Minibinder variants against a menaquinone-dependent protoporphyrinogen oxidase

The target is the menaquinone-dependent protoporphyrinogen oxidase of Seleniivibrio, possibly a single domain of it.

Target sequence: MKVITIYASKYGSTKTVAEWITERFALEGFKAECADVETNPMCFGCDLILLGSGIYSHKFLPSIEQYIAENINLLMTKKTALFGVAMRTETFFRKGNAYGGAIMLERYGAMLGQKCIAGKILGGEMVFSRLSEGDVHRLEKFYHSIALSEAEKAQRMSPRTMMDKKQCWDFAEEILGALG

Starting binder sequence: MTKEELREFAEDFLEFLVLAVDSSVQGEFDIGDIVELYASKNGKEEDLKKYFGVEDLEDAVKDFIKYLAEVVKER

Co-folded model of the target and the binder:
């Protein structure tokens, strides 16, 4: 069987997550490829297609959204799975509505249809050395604008990781079980 | 929507935003997209358009973001 993991990554953590997932499929004996969506990868010959992105504003990056839209007729005929990468992986609730977590993948799963067999939000990381000075400045202005204490701001501006290779391999194993 | 109801929605949105940004990688987000998400989930899209006197939600969101900046300054 051939699997391709297609990812959209702005700062690298999503690329790493995609590579870890791909590694697990390779260990299972798949012909496994991992491709940046910006290379416009061919998925025609694949039996399984994973589509993943860093999450920004509760959405996939525009590049992967465009890839899905442009290839939707083919993708709907294939087994697919979705992943997002975020600092918070769980759904939260406010005033009776659900937000975040796997909710963020639902629109893409609906587009892909019943052959989309899995979806998960996986942990990312905050690495300030990879952000532009403009991005750091925007984050600092945001945290100031919502009146965070200096301690809370310092905590959120600190390098931190929620990345977990075992979590990524567990997701791949969930997909393998669903294939089975 | 009254002026007081707009203020209440803005305060509510700012509390939501603290929670919502962690659902992003690297903490980066487009505030306009998050406003649209929250307004849609809470049935406020038409109220915002009527308050700001615009036909397009995108324009109402831009005006609401300007309003949010003033709310934050007053805190």
């Amino acid at each position: 069987m051939k699997v391709i993991t297609i990812y959209a990554s702005k700062y690298g953590s999503t690329k790493t997550v995609a590579e870890w997932i791909t590694e697990r499929f390779a260990l299972e004996g798949f012909k496994a490829e991992c491709a940046d969506v910006e290379t416009n990868p061919m998925c025609f010959g694949c039996d399984l297609i994973l589509l993943g992105s860093g999450i920004y504003s509760h959405k996939f990056l525009p590049s992967i959204e465009q890839y899905i839209a442009e290839n939707i007729n083919l993708l709907m005929t294939k087994k697919t799975a979705l992943f997002g990468v975020a600092m918070r992986t769980e759904t939260f609730f406010r005033k009776g509505n659900a937000y975040g977590g796997a909710i963020m993948l639902e629109r893409y799963g609906a587009m892909l249809g019943q052959k989309c067999i899995a979806g998960k939000i996986l942990g990312g990381e905050m690495v300030f050395s990879r952000l532009s000075e403009g991005d750091v400045h925007r984050l600092e202005k945001f945290y100031h604008s919502i009146a965070l204490s200096e301690a809370e701001k310092a905590q959120r501006m600190s390098p931190r990781t929620m990345m977990d290779k075992k979590q990524c391999w567990d997701f791949a194993e969930e997909i393998l079980g669903a294939l089975g | 929507m009254t002026k007081e109801e707009l203020r209440e929605f803005a305060e509510d949105f700012l509390e939501f935003l603290v929670l919502a940004v962690d659902s992003s990688v690297q903490g980066e987000f487009d505030i306009g997209d998050i406003v649209e998400l929250y307004a849609s989930k809470n049935g406020k899209e038409e109220d915002l358009k009527k308050y700001f006197g615009v036909e397009d939600l995108e324009d109402a969101v831009k005006d609401f973001i300007k309003y949010l900046a003033e709310v934050v300054k007053e805190r």

All structures and outcomes here reflect how a prediction model sees the interface, and none is a laboratory measurement.

1. The first candidate changes binder leucine 19 to glutamate and aspartate 30 to threonine, and the pair is predicted to be neutral. Glu19 still rests against target Phe92 and adds a salt bridge to target Arg88, while binder Glu28 loses its hydrogen bond to target Tyr11. Position 30 bonds to target Ser57 through its backbone, which threonine can do equally well. The starting sequence remains the working design.

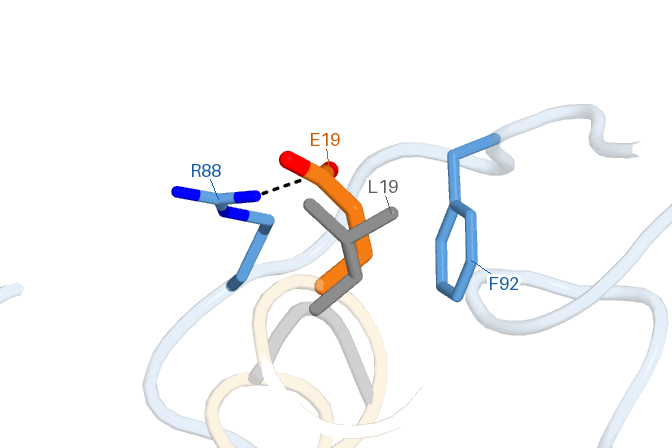
Leucine 19 to glutamate beside target Arg88 and Phe92, with the old side chain in gray, the new one in orange and target residues in blue. The close-ups each come from a single predicted structure, whose polar contacts are dashed; a bond that most other predictions lack is treated as absent in the text.

2. With glutamine 26 to isoleucine and asparagine 42 to lysine, computed binding goes down sharply, and the binder has no reliable placement. Gln26 had touched target Tyr11 and Met126 and hydrogen-bonded to the backbone of Glu125 and Val127, bonds an isoleucine side chain cannot make. Binder Asn42 had bonded to target Tyr99. Either loss could be responsible, and neither replacement is kept.

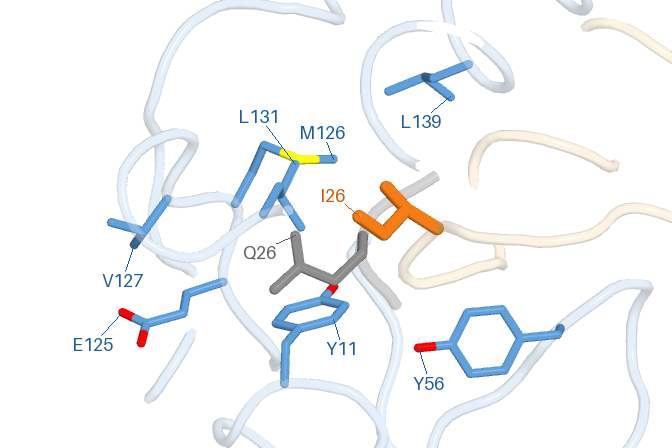
Glutamine 26 to isoleucine among target Tyr11, Glu125, Met126 and Val127.

3. Changing aspartate 30 to glycine and leucine 37 to arginine leaves the modelled interaction about as strong. Gly30 preserves the backbone bond to target Ser57, again suggesting that this side chain matters little. Arg37 gives up leucine's packing against target His58 and only grazes Ile103, so that packing seems dispensable here. The working design is unchanged.

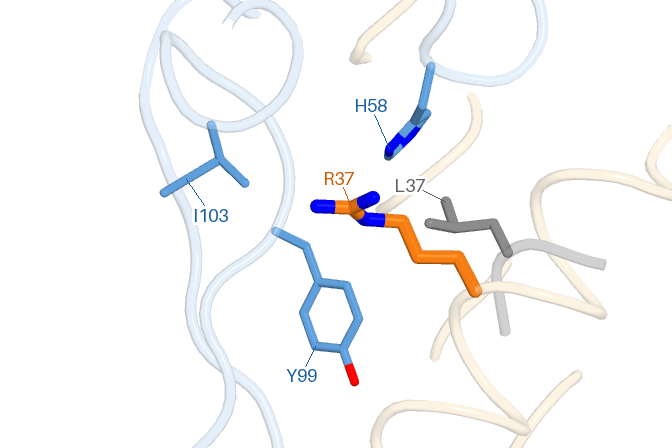
Leucine 37 to arginine near target His58, Tyr99 and Ile103.

4. Aspartate 12 to tryptophan, together with glutamate 28 to tryptophan, is predicted to diminish binding. Trp12 touches target Lys95 but cannot form aspartate's salt bridges to Arg94 and Lys95. Trp28 lies against target Tyr56 and Arg138, without the former salt bridge to Lys10 or hydrogen bond to Tyr11. Binder Phe16 and Tyr38 also lose interactions with target Arg94. Aromatic bulk appears to be a poor substitute for charge pairing at one or both sites, and the candidate is set aside.

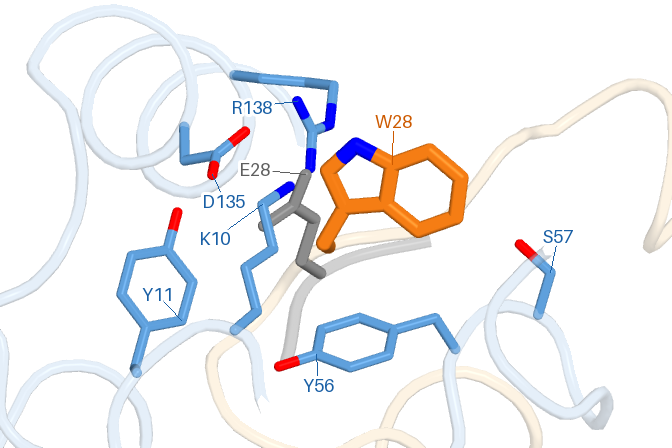
Glutamate 28 to tryptophan with target Lys10, Tyr11, Tyr56 and Arg138.

5. The modelled interaction gets much weaker with aspartate 12 to glutamine and phenylalanine 16 to tyrosine, and no dependable complex emerges. Glutamine removes the charge facing target Arg94 and Lys95. Tyrosine adds a hydroxyl to a ring that had nestled against target Phe92, Arg94 and Tyr99. Both replacements affect the same patch, so their effects cannot be separated, and both are dropped.

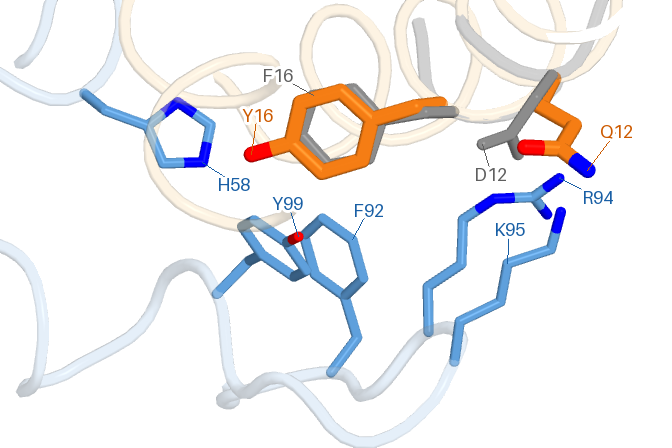
Phenylalanine 16 to tyrosine and aspartate 12 to glutamine, overlaid on the earlier design's pose near target Phe92, Arg94, Lys95 and Tyr99.

6. Aspartate 12 to glutamine returns, now with valine 21 to methionine, and computed binding goes down. Gln12 hydrogen-bonds to target Lys95 but has no salt bridges, while Met21 extends valine's contact with target Phe142 to Tyr143. As in candidate 4, binder Phe16 loses its packing on target Arg94 and Tyr38 its hydrogen bond to it. The repetition suggests that Asp12 helps hold this arginine in place, although methionine may share the blame. The working design stands.

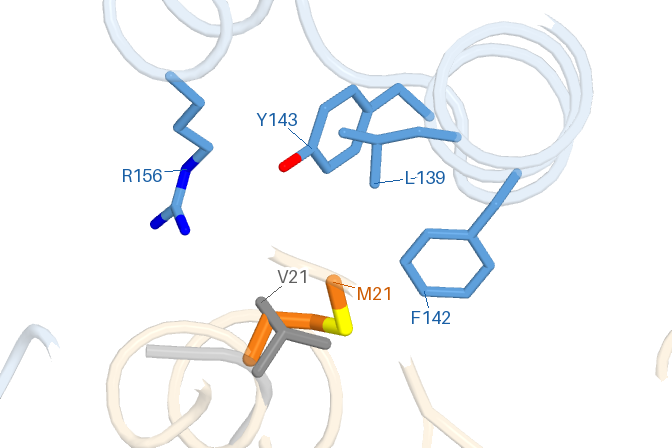
Valine 21 to methionine next to target Leu139, Phe142 and Tyr143.

7. Valine 25 to alanine, paired with glutamate 70 to lysine, is predicted to boost binding. In the binder's loop, Ala25 retains the packing against target Gly54 and Tyr56 and the backbone bond to Ile55, losing only the contact with Val85. Position 70, in the fourth helix, makes no persistent target contact before or after. The contacts do not explain the gain, though a smaller residue may sit more easily against the target backbone. This candidate becomes the working design.

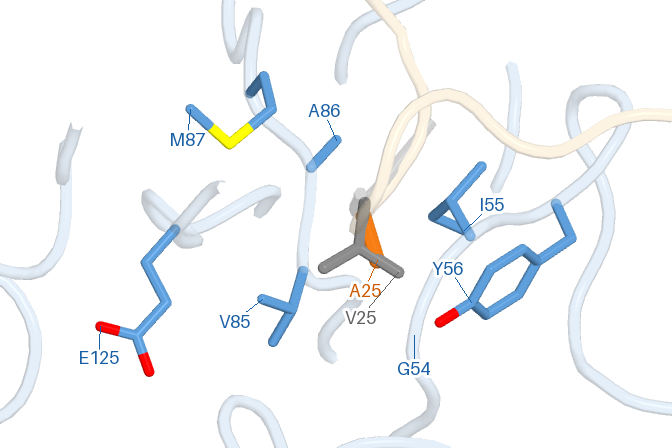
Valine 25 to alanine among target Gly54, Ile55, Tyr56 and Val85.

8. Changing aspartate 12 to serine and aspartate 22 to alanine is predicted to be strongly deleterious, leaving the binder's position uncertain. Asp12 had paired with target Arg94 and Lys95, and Asp22 had paired with target Arg156 while lying against Arg88. Removing negative charge from both basic patches at once plausibly explains the result. Both aspartates stay in the working design.

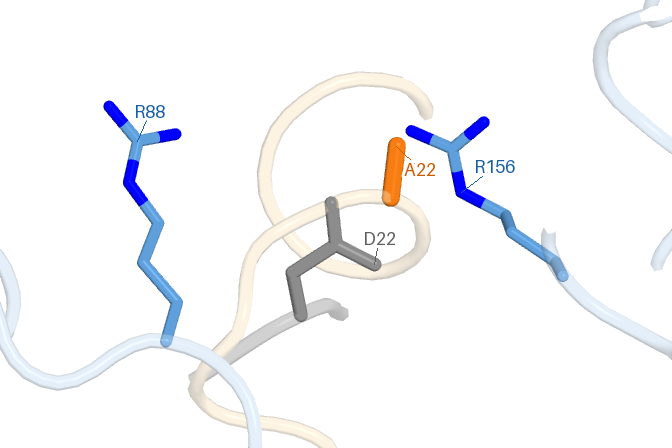
Aspartate 22 to alanine, overlaid on the earlier design's pose beside target Arg88 and Arg156.

9. With alanine 20 to glutamate and serine 24 to aspartate, the modelled interaction gets weaker. Glu20 packs and hydrogen-bonds with target His58, which alanine had engaged through its backbone. Asp24 reaches target Tyr56 and Ser57, but serine's backbone bond to Met87 disappears. Binder Ser23 and Ala25 also lose contact with target Met104 and Gly54, respectively. The new carboxylates may displace the loop, and neither is carried forward.

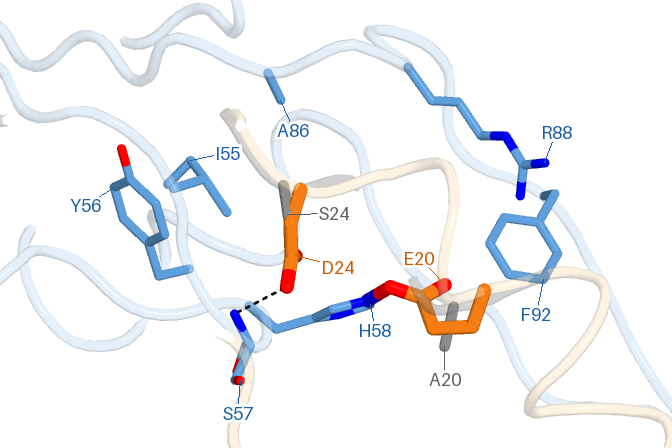
Serine 24 to aspartate and alanine 20 to glutamate near target Tyr56, Ser57 and His58.

10. Computed binding falls steeply with aspartate 22 to tryptophan and asparagine 42 to phenylalanine, and the model finds no convincing arrangement. Tryptophan cannot reproduce the salt bridge to target Arg156, nor phenylalanine the side-chain hydrogen bonding to target Asn97 and Tyr99. Each position has now lost its polar partners in another strongly deleterious pair, but neither has been tested alone. The working design is retained.

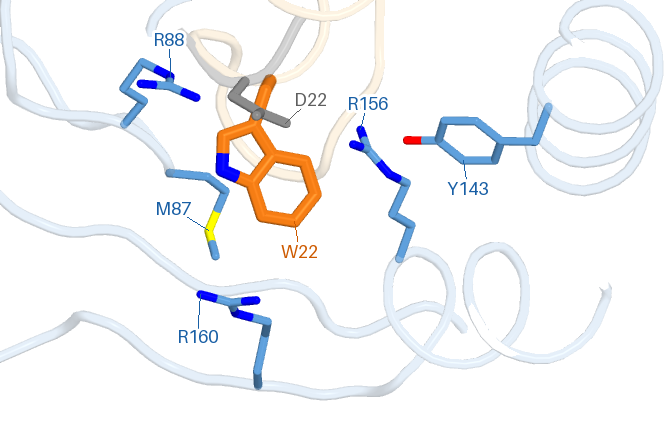
Aspartate 22 to tryptophan with target Arg88, Tyr143, Arg156 and Arg160.

11. Leucine 19 to isoleucine and leucine 37 to methionine are together predicted to be neutral. Ile19 still meets target Phe92, and Met37 meets target His58 and Tyr99 as leucine does in the working design. These conservative replacements preserve hydrophobic contact, consistent with the tolerance of both positions in candidates 1 and 3. Neither is adopted.

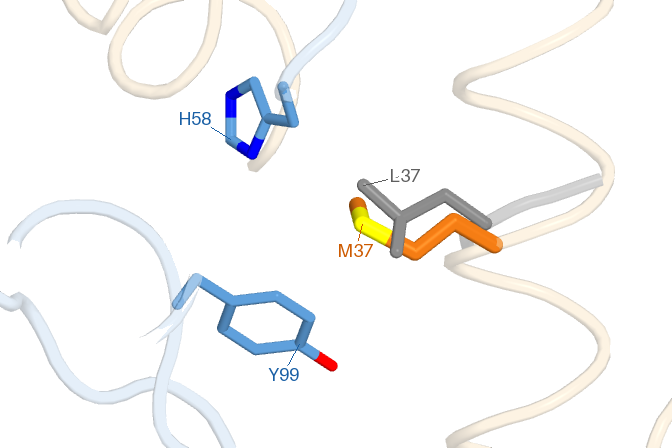
Leucine 37 to methionine beside target His58 and Tyr99.

12. The next candidate changes serine 23 to tyrosine and glutamine 26 to asparagine, and the modelled interaction gets stronger. Ser23 had touched only target His58 and Met104. Tyr23 keeps these, spreads across Arg88, Glu90, Phe92 and Gly100, and hydrogen-bonds to the Glu90 backbone. The shorter Asn26 holds on to target Tyr11 and the Val127 backbone but releases Glu125 and Met126. Filling the space around position 23 is the likelier source of the gain, though it is not isolated. Both replacements enter the working design.

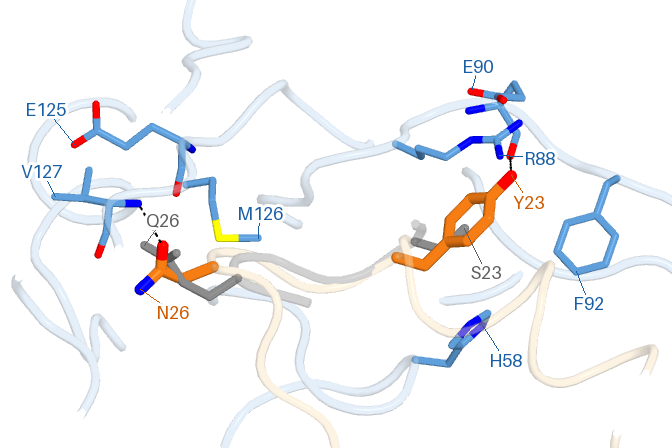
Serine 23 to tyrosine and glutamine 26 to asparagine with target His58, Arg88, Glu90, Phe92, Met126 and Val127.

13. Phenylalanine 16 to tyrosine, combined with tyrosine 23 to arginine, is predicted to diminish binding greatly. Tyr16 keeps phenylalanine's partners, although binder Tyr38 loses its hydrogen bond to target Arg94. Arg23 gains a salt bridge to target Glu90, but abandons His58 and Gly100 and brings positive charge close to Arg88. Repulsion and poorer packing may contribute, yet Tyr16 is also suspect, having appeared in candidate 5. The working design keeps Phe16 and Tyr23.

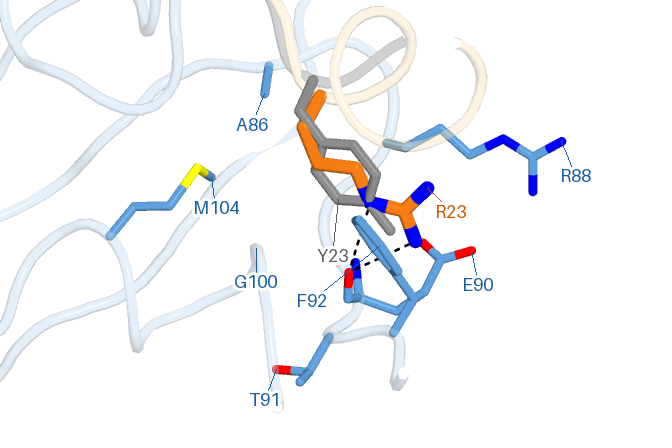
Tyrosine 23 to arginine among target Arg88, Glu90, Phe92, Gly100 and Met104.

14. Computed binding goes up with aspartate 22 to glutamate and serine 24 to threonine. Glu22 keeps the backbone bond to target Arg88 and the salt bridge to Arg156, exchanges a salt bridge to Arg88 for one to Arg160, and adds a hydrogen bond to Tyr143. Thr24 makes the same backbone bond to target Met87 as serine. Glutamate's longer reach probably helps, although threonine may contribute too. The pair is carried into the working design.

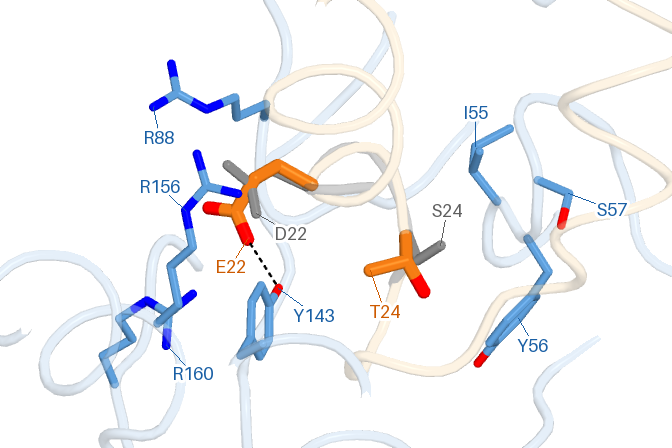
Aspartate 22 to glutamate and serine 24 to threonine near target Ser57, Arg88, Tyr143, Arg156 and Arg160.

15. Changing tyrosine 23 to alanine and asparagine 26 to glycine makes the modelled interaction far weaker. Ala23 only brushes the target residues around the vacated space, including His58, Arg88, Phe92 and Met104, and the bond to Glu90 is gone. Gly26 loses target Tyr11 and the bond to Val127, and may also make the loop more flexible. The loop appears to depend on one or both of the removed side chains, so the candidate is discarded.

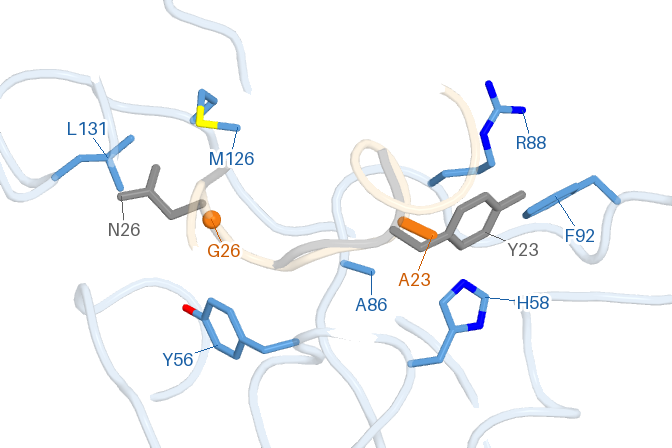
Tyrosine 23 to alanine and asparagine 26 to glycine with target Tyr56, His58, Arg88, Phe92 and Met126.

The best design overall is candidate 14, which differs from the start by Glu22, Tyr23, Thr24, Ala25, Asn26 and Lys70. Its predicted binding is much stronger than that of the start, and its interface is modelled with confidence.

Final binder sequence: MTKEELREFAEDFLEFLVLAVEYTANGEFDIGDIVELYASKNGKEEDLKKYFGVEDLEDAVKDFIKYLAKVVKER

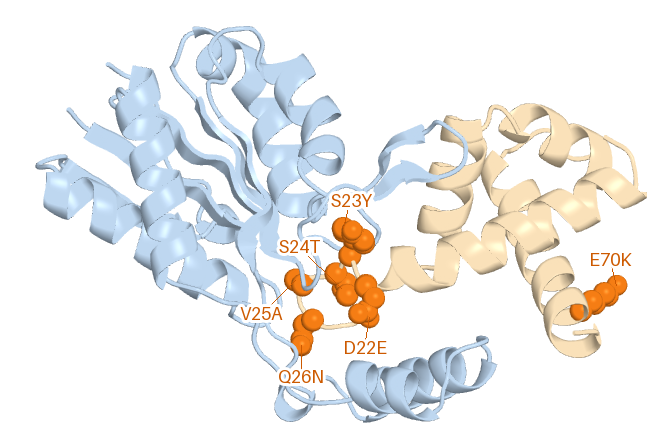
The final complex, with the target in pale blue, the binder in pale orange and side chains that differ from the start as orange spheres.

The predictions favor a binder that fits closely through positions 22 to 26, although every replacement was tested in a pair. They favor glutamate at 22 facing target Arg156 and Arg160, tyrosine at 23 between target His58, Arg88, Phe92 and Met104, and a small, uncharged residue at 24 that preserves the backbone bond to target Met87. Alanine suits 25, and an amide at 26 can reach the target Val127 backbone.

Around this segment, the favored designs keep Asp12 against target Arg94 and Lys95, Phe16 against target Phe92 and Tyr99, Glu28 near target Lys10, and Asn42 bonded to target Asn97 and Tyr99. Binder Leu17, Val21 and Phe29 cover target Phe142, while positions 19, 30 and 37 tolerate the variation tried. The predictions argue against removing the acids at 12, 22 or 28, adding acids at 20 and 24 together, placing tyrosine at 16 or arginine or alanine at 23, and giving up the amides at 26 and 42.